# Side-chain replacements in a minibinder against a nematode RGS domain-containing protein

Target, an RGS domain-containing protein from Nematoda: MAIICCCPSRTTTHEKPKKVTFELVLKWGVSFEELLNHETGRRAFTAFLKSEYSDENILFWIACEEIKRERNSEKVEEKARIIYEDFVSILSSKEVSLDATVREKINENMKSPTSETFNIAQKQIYTLMQRDSYPRFIVSPIYRELRDSFGVIEEVVNM

Starting binder: GMSLEELERLYPYLLQALERLFERLERYIMRLIRRIETGDIGSTPAVLRKMANAVIETAERIPEVIIEIIETGIEIRERRRNQ

The predicted pose of the binder on its target:
Amino acid sequence: MAIICCCPSRTTTHEKPKKVTFELVLKWGVSFEELLNHETGRRAFTAFLKSEYSDENILFWIACEEIKRERNSEKVEEKARIIYEDFVSILSSKEVSLDATVREKINENMKSPTSETFNIAQKQIYTLMQRDSYPRFIVSPIYRELRDSFGVIEEVVNM
Amino acid sequence: GMSLEELERLYPYLLQALERLFERLERYIMRLIRRIETGDIGSTPAVLRKMANAVIETAERIPEVIIEIIETGIEIRERRRNQ
Repeated sequence: MAIICCCPSRTTTHEKPKKVTFELVLKWGVSFEELLNHETGRRAFTAFLKSEYSDENILFWIACEEIKRERNSEKVEEKARIIYEDFVSILSSKEVSLDATVREKINENMKSPTSETFNIAQKQIYTLMQRDSYPRFIVSPIYRELRDSFGVIEEVVNM
Repeated sequence: GMSLEELERLYPYLLQALERLFERLERYIMRLIRRIETGDIGSTPAVLRKMANAVIETAERIPEVIIEIIETGIEIRERRRNQ
């Protein structure tokens, strides 16, 4: 499995993650983009999606981010085939829910896939997570415990 | 018609497809159960019925693939006997 903490489009795989602070965790509660833009945020959200048996959505989104950064055309085709088999095919074990028209466009583009083949699908899945899973995440024990641990620690040490 | 070589490539693919359908069926059932037990936000009867329909649709594909496996296997045996 690709390393989720190494999403190159939002945080680089070769740089230290931004330090997690109470302020940053609060931003994750009001901005889905900020949540997905940080390694720790992605890990927490992935754990939540796993608890709901829906982690294919974030895995697909991450794989789509990774193929966008691939410059080797042979590797782009290989990654596109893997993404298709894992997440798009109607026989995939981790199929993501896509509109019929979006799926048809991907099927046509698989004749000659590019790093952008899945962009429309990725946006649909991002929107799905933002409208469905994310509201449940921010009221979940996973998010609340993360937020409260930083709030309590920062308040107690009040240096 | 498909050549013998094409049928021999198709057969193991169909077996893998059946395994993947069972994995997806289990995943969809567990997702539905989890949502009923713990998911209050957006767990309306309409949403739950849509999720149940996905379970049913996945289950309905299993007999179709099984039939394809049997028919493909029979055809391979017939072609090998006539070769």

All structures and outcomes here come from computation, not from experiment.

## M30→I

The candidate carries M30→I in the binder's first helix. The starting design has no reliable pose on the target, so the methionine's partners are unknown. In the prediction, this replacement seems unfavorable to binding, and the start remains the incumbent. The pose stays uncertain, leaving no contacts to explain the loss.

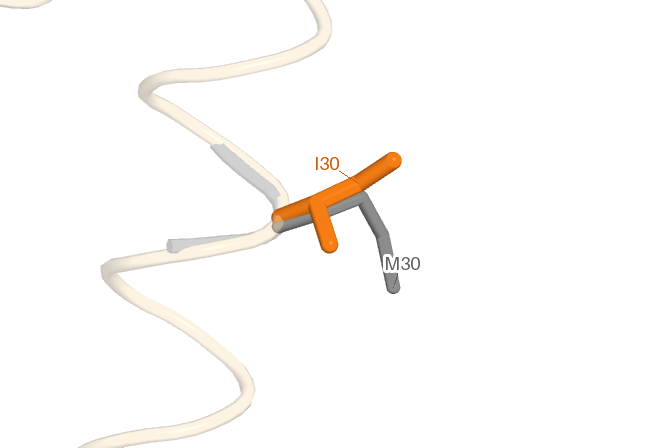
M30→I, with the old binder overlaid on the new pose, the old side chain gray and the new orange; target residues, otherwise blue, are too distant to appear. The close-ups each come from a single predicted structure, whose polar contacts are dashed; the text counts only contacts that most of the models share.

## R31→E + R35→L

Two first-helix arginines, neither with assignable contacts, become glutamate and leucine. The predicted verdict on binding is worsened, and the pair is dropped. No dependable pose emerges. Losing positive charge may matter, but the two effects cannot be separated.

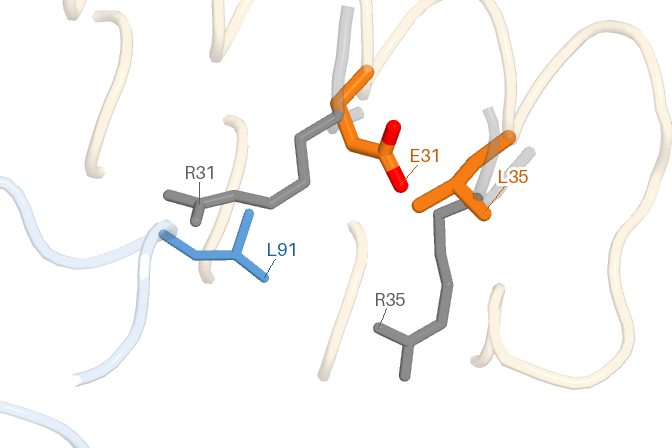
R31→E + R35→L with target L91, the old binder overlaid on the new pose.

## R20→W + I41→F

Aromatic side chains replace the binder's R20, in the first helix, and I41, in the following loop; neither has known partners. After both replacements, the binder is predicted to bind much as before, so the incumbent stays. The added rings do not settle its placement.

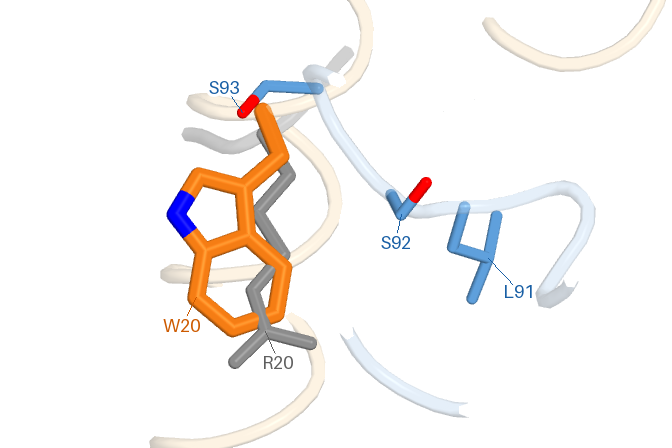
R20→W beside target L91, S92 and S93.

## R20→F

The same arginine, its contacts still undefined, alone becomes phenylalanine. When this is applied, modelled binding should persist about unchanged, and the replacement is not kept. As with tryptophan, a ring here yields no trustworthy pose.

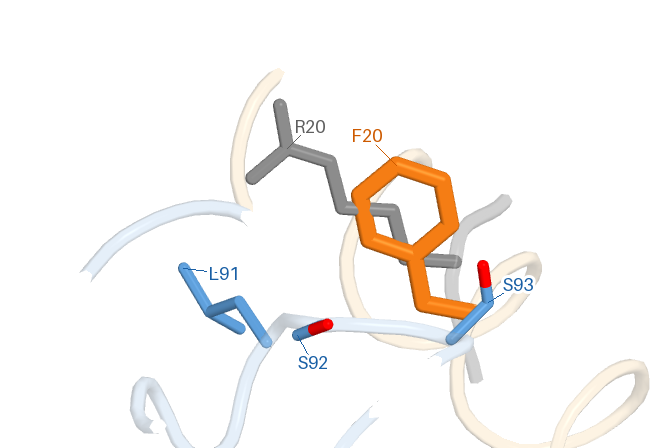
R20→F beside target L91, S92 and S93.

## Y13→G + R24→Y

In the binder's first helix, Y13 loses its side chain and R24 becomes aromatic; neither has established contacts. With this pair, the binder ends up binding worse in the prediction, and the incumbent stands. Glycine may loosen the helix, or the arginine may be missed, but no reliable pose distinguishes these possibilities.

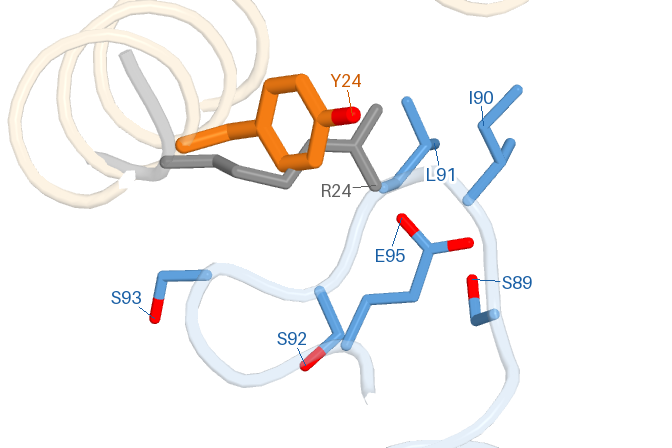
R24→Y with target S89 through S93 and E95.

## M30→K

Lysine replaces the binder's M30, whose partners remain unknown. This seems favorable to predicted binding, and the candidate becomes the incumbent. The binder now takes a well-defined pose, with K30 resting against target Y53. Lysine can plausibly lay its long hydrocarbon stem on the ring while its charged tip stays in water, which the short, branched isoleucine cannot do. Packing alone does not explain its advantage over methionine.

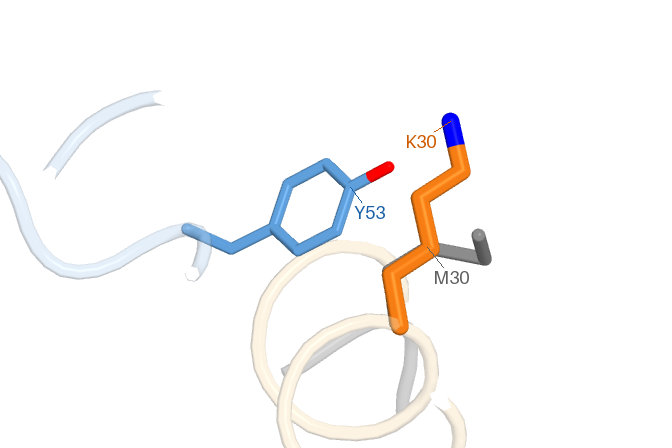
M30→K beside target Y53.

## R20→G + E23→R + R27→H + R31→Q

Four first-helix residues change. Binder R20 lies against target S93, which binder E23 only grazes. Binder R27 forms salt bridges with target D55 and E56, close to the like charge of K94. Binder R31 pairs with target E56, leans on Y53 and S54, and hydrogen-bonds to S54. Both R27 and R31 also bond to the backbone of target Y53.

The computed verdict is greatly worsened binding, and the set is discarded. The pose becomes uncertain. Removing the arginines that face the acidic residues is a likely cause, though no replacement is isolated.

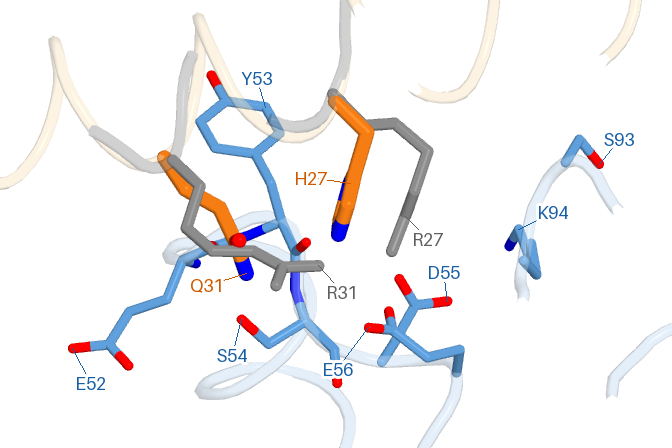
R27→H and R31→Q overlaid on the earlier pose, with target E52 through E56, S93 and K94.

## R31→D

Aspartate replaces only binder R31, the partner of target Y53, S54 and E56. After this, the binder is expected to bind far more loosely, so arginine stays. The candidate has no dependable pose. Aspartate is probably too short to preserve the packing and hydrogen bonds, and it presents a negative charge toward target E56.

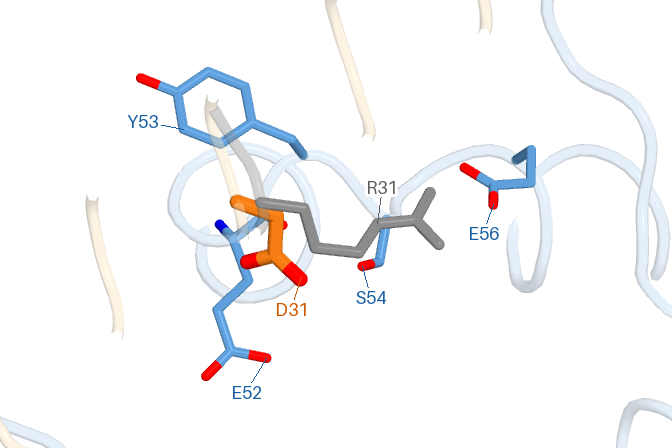
R31→D overlaid on the earlier pose, with target E52, Y53, S54 and E56.

## R20→L + E23→L + R27→V + K30→V

Hydrophobic residues replace binder R20 and E23, beside target S93; R27, paired with target D55 and E56; and K30, on target Y53. When these are applied, modelled binding should weaken sharply, and none is retained. The binder again lacks a clear placement. Leucine and valine side chains offer neither charge nor hydrogen bonds, so the set probably suits this polar surface poorly.

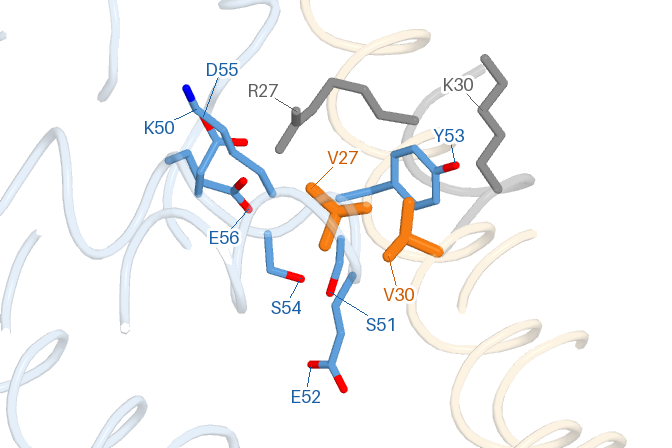
R27→V and K30→V overlaid on the earlier pose, with target K50 through E56.

## R20→N

Binder R20, which rests on target S93, becomes the shorter, neutral asparagine. The binder ends up with better predicted binding, and N20 joins K30 in the incumbent. N20 hydrogen-bonds to the backbone of target L91 and fits against S92 and S93, suggesting that a compact amide suits this loop.

Binder R27 also rearranges. It gives up its bond to the target's Y53 backbone and its salt bridge with D55, but now lies against Y53, bonds to the S93 backbone and escapes the like charge of K94. This shift may contribute.

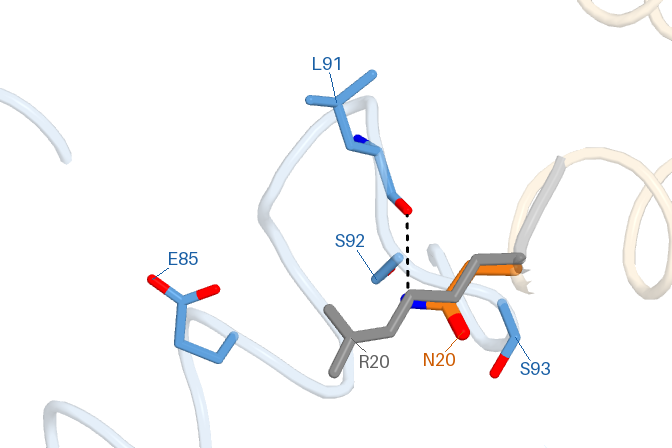
R20→N with target E85, L91, S92 and S93.

## N20→L

Leucine replaces binder N20, which bonds to the target's L91 backbone and touches S92 and S93. This seems strongly unfavorable to computed binding, so asparagine is kept. The defined pose is lost. Because the two side chains are similar in size, the amide's hydrogen bonding probably matters more than filling the space.

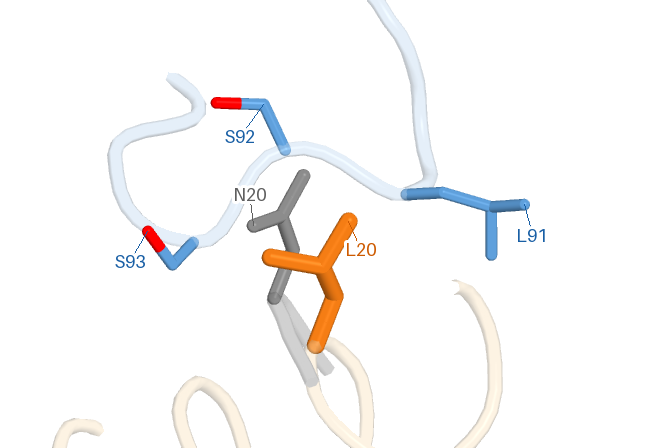
N20→L beside target L91, S92 and S93.

## R35→E

Binder R35, late in the first helix, forms a salt bridge with target D132 while lying against the like-charged R136. Glutamate reverses its charge. The predicted verdict is much worsened binding, and R35 remains. No reliable pose survives. Although glutamate might have paired with target R136, attraction to D132 appears to count for more.

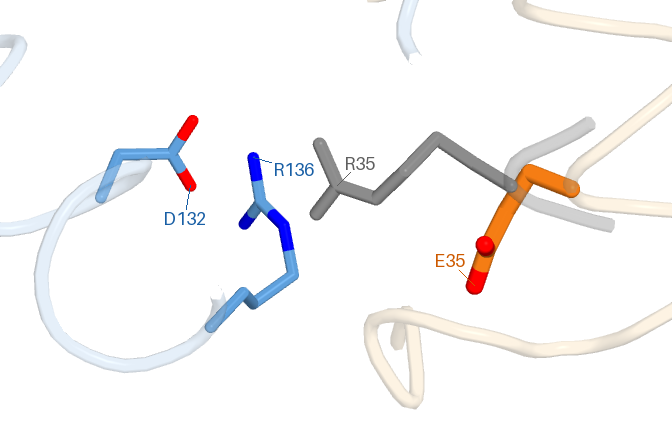
R35→E overlaid on the earlier pose, with target D132 and R136.

## A17→G + D40→A

Binder A17, in the first helix, touches target L91 and becomes glycine. Binder D40, in the loop, lies against target R136 near the like charge of E52 and becomes alanine. After both replacements, the binder is predicted to bind tighter, and the pair enters the incumbent.

G17 and A40 only brush their respective partners. Elsewhere, the binder's I41 backbone gains a hydrogen bond to target R136, its R34 settles against target S51, and its R61 pairs with target E95, while its R35 stops leaning on R136. Relief of repulsion from E52 is a plausible reason, but neither replacement is tested alone.

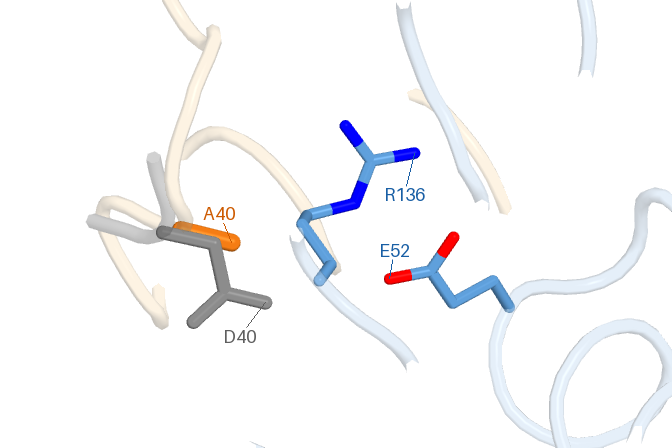
D40→A with target E52 and R136.

## R34→H + A40→S + A54→K + R61→L

Binder R34, in the first helix, bonds to the target's S51 backbone and touches S51 and Y53, while loop residue A40 grazes target R136. In the binder's second helix, A54 has no steady partner, and R61 contacts target I90 and pairs with E95. When all four are replaced, modelled binding should strengthen, and this candidate becomes the incumbent.

H34 rests against target E52 and Y53, and S40 against R136. K54 forms a salt bridge with target E95 and a hydrogen bond with S97, while L61 keeps the contact with I90. Binder Y28 also gains a hydrogen bond to target E95, and binder R35 again leans on R136. The second helix appears to divide the old arginine's work, with lysine supplying charge and leucine nonpolar packing, although the gain can be credited only to the whole set.

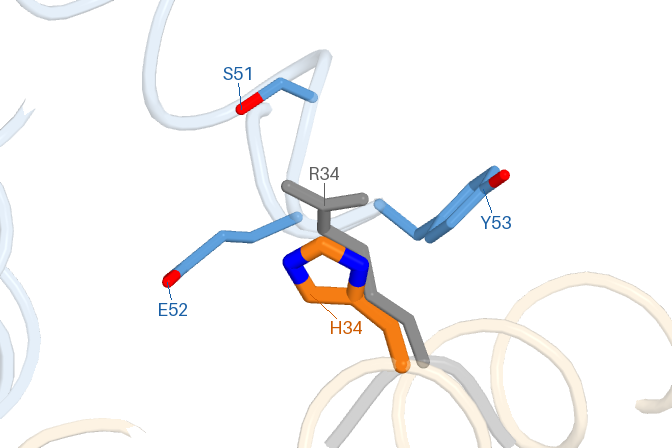
R34→H with target S51, E52 and Y53.

## Y13→D

Binder Y13, which hydrogen-bonds to target S89 and lies against L91, becomes aspartate. The binder ends up binding about as well as before in the prediction, and the incumbent keeps tyrosine. D13 makes no lasting contact with the target, which suggests that the tyrosine's interactions are dispensable.

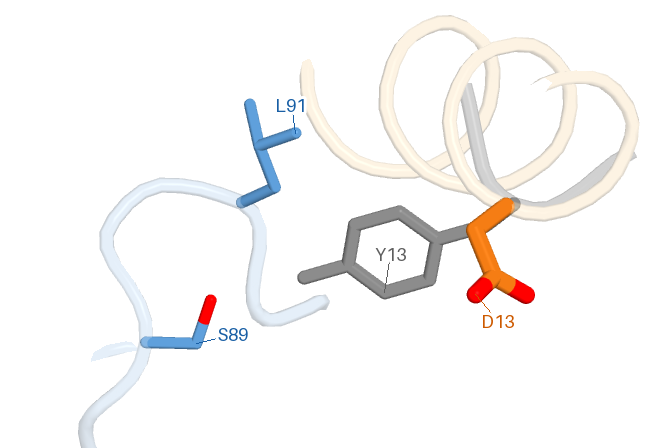
Y13→D with target S89 and L91.

## The resulting design

The best design overall carries A17→G + R20→N + M30→K + R34→H + D40→S + A54→K + R61→L. It is predicted to bind far better than the start, with a confidently modelled interface.

Its sequence: GMSLEELERLYPYLLQGLENLFERLERYIKRLIHRIETGSIGSTPAVLRKMANKVIETAELIPEVIIEIIETGIEIRERRRNQ

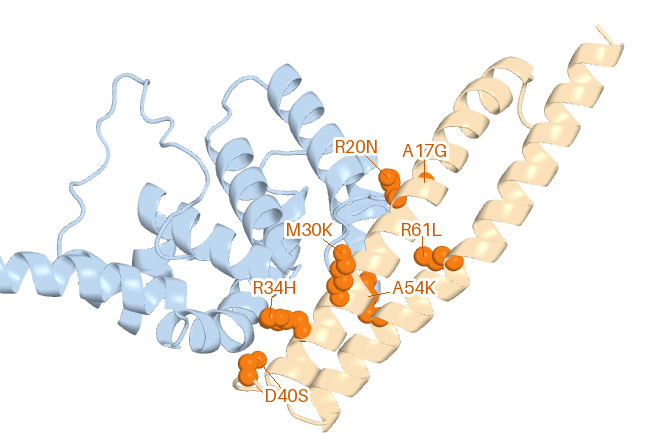
The final complex, with the target pale blue, the binder pale orange and side chains that differ from the start as orange spheres.

## What this target wants from a binder

The predictions favor a polar, largely positive face on the binder's first helix. Single replacements give the firmest evidence: a small hydrogen-bonding amide at position 20 for the target's L91 backbone, lysine at 30 against target Y53, and arginines at 31 and 35 for target E56 and D132, respectively. Binder R27 also pairs with target E56, and binder R24 and Y28 engage target E95 and nearby backbone, though none of these three is tested alone.

With support only from combined replacements, the predictions also favor glycine at binder position 17, histidine at 34, a small neutral residue at 40 near target E52 and R136, lysine at 54 for target E95, and leucine at 61 on target I90. Binder position 13 appears to tolerate aspartate.

They disfavor acidic residues at binder positions 31 and 35, leucine in place of N20, isoleucine at 30, and wholesale exchange of the first helix's charged contacts for hydrophobic ones.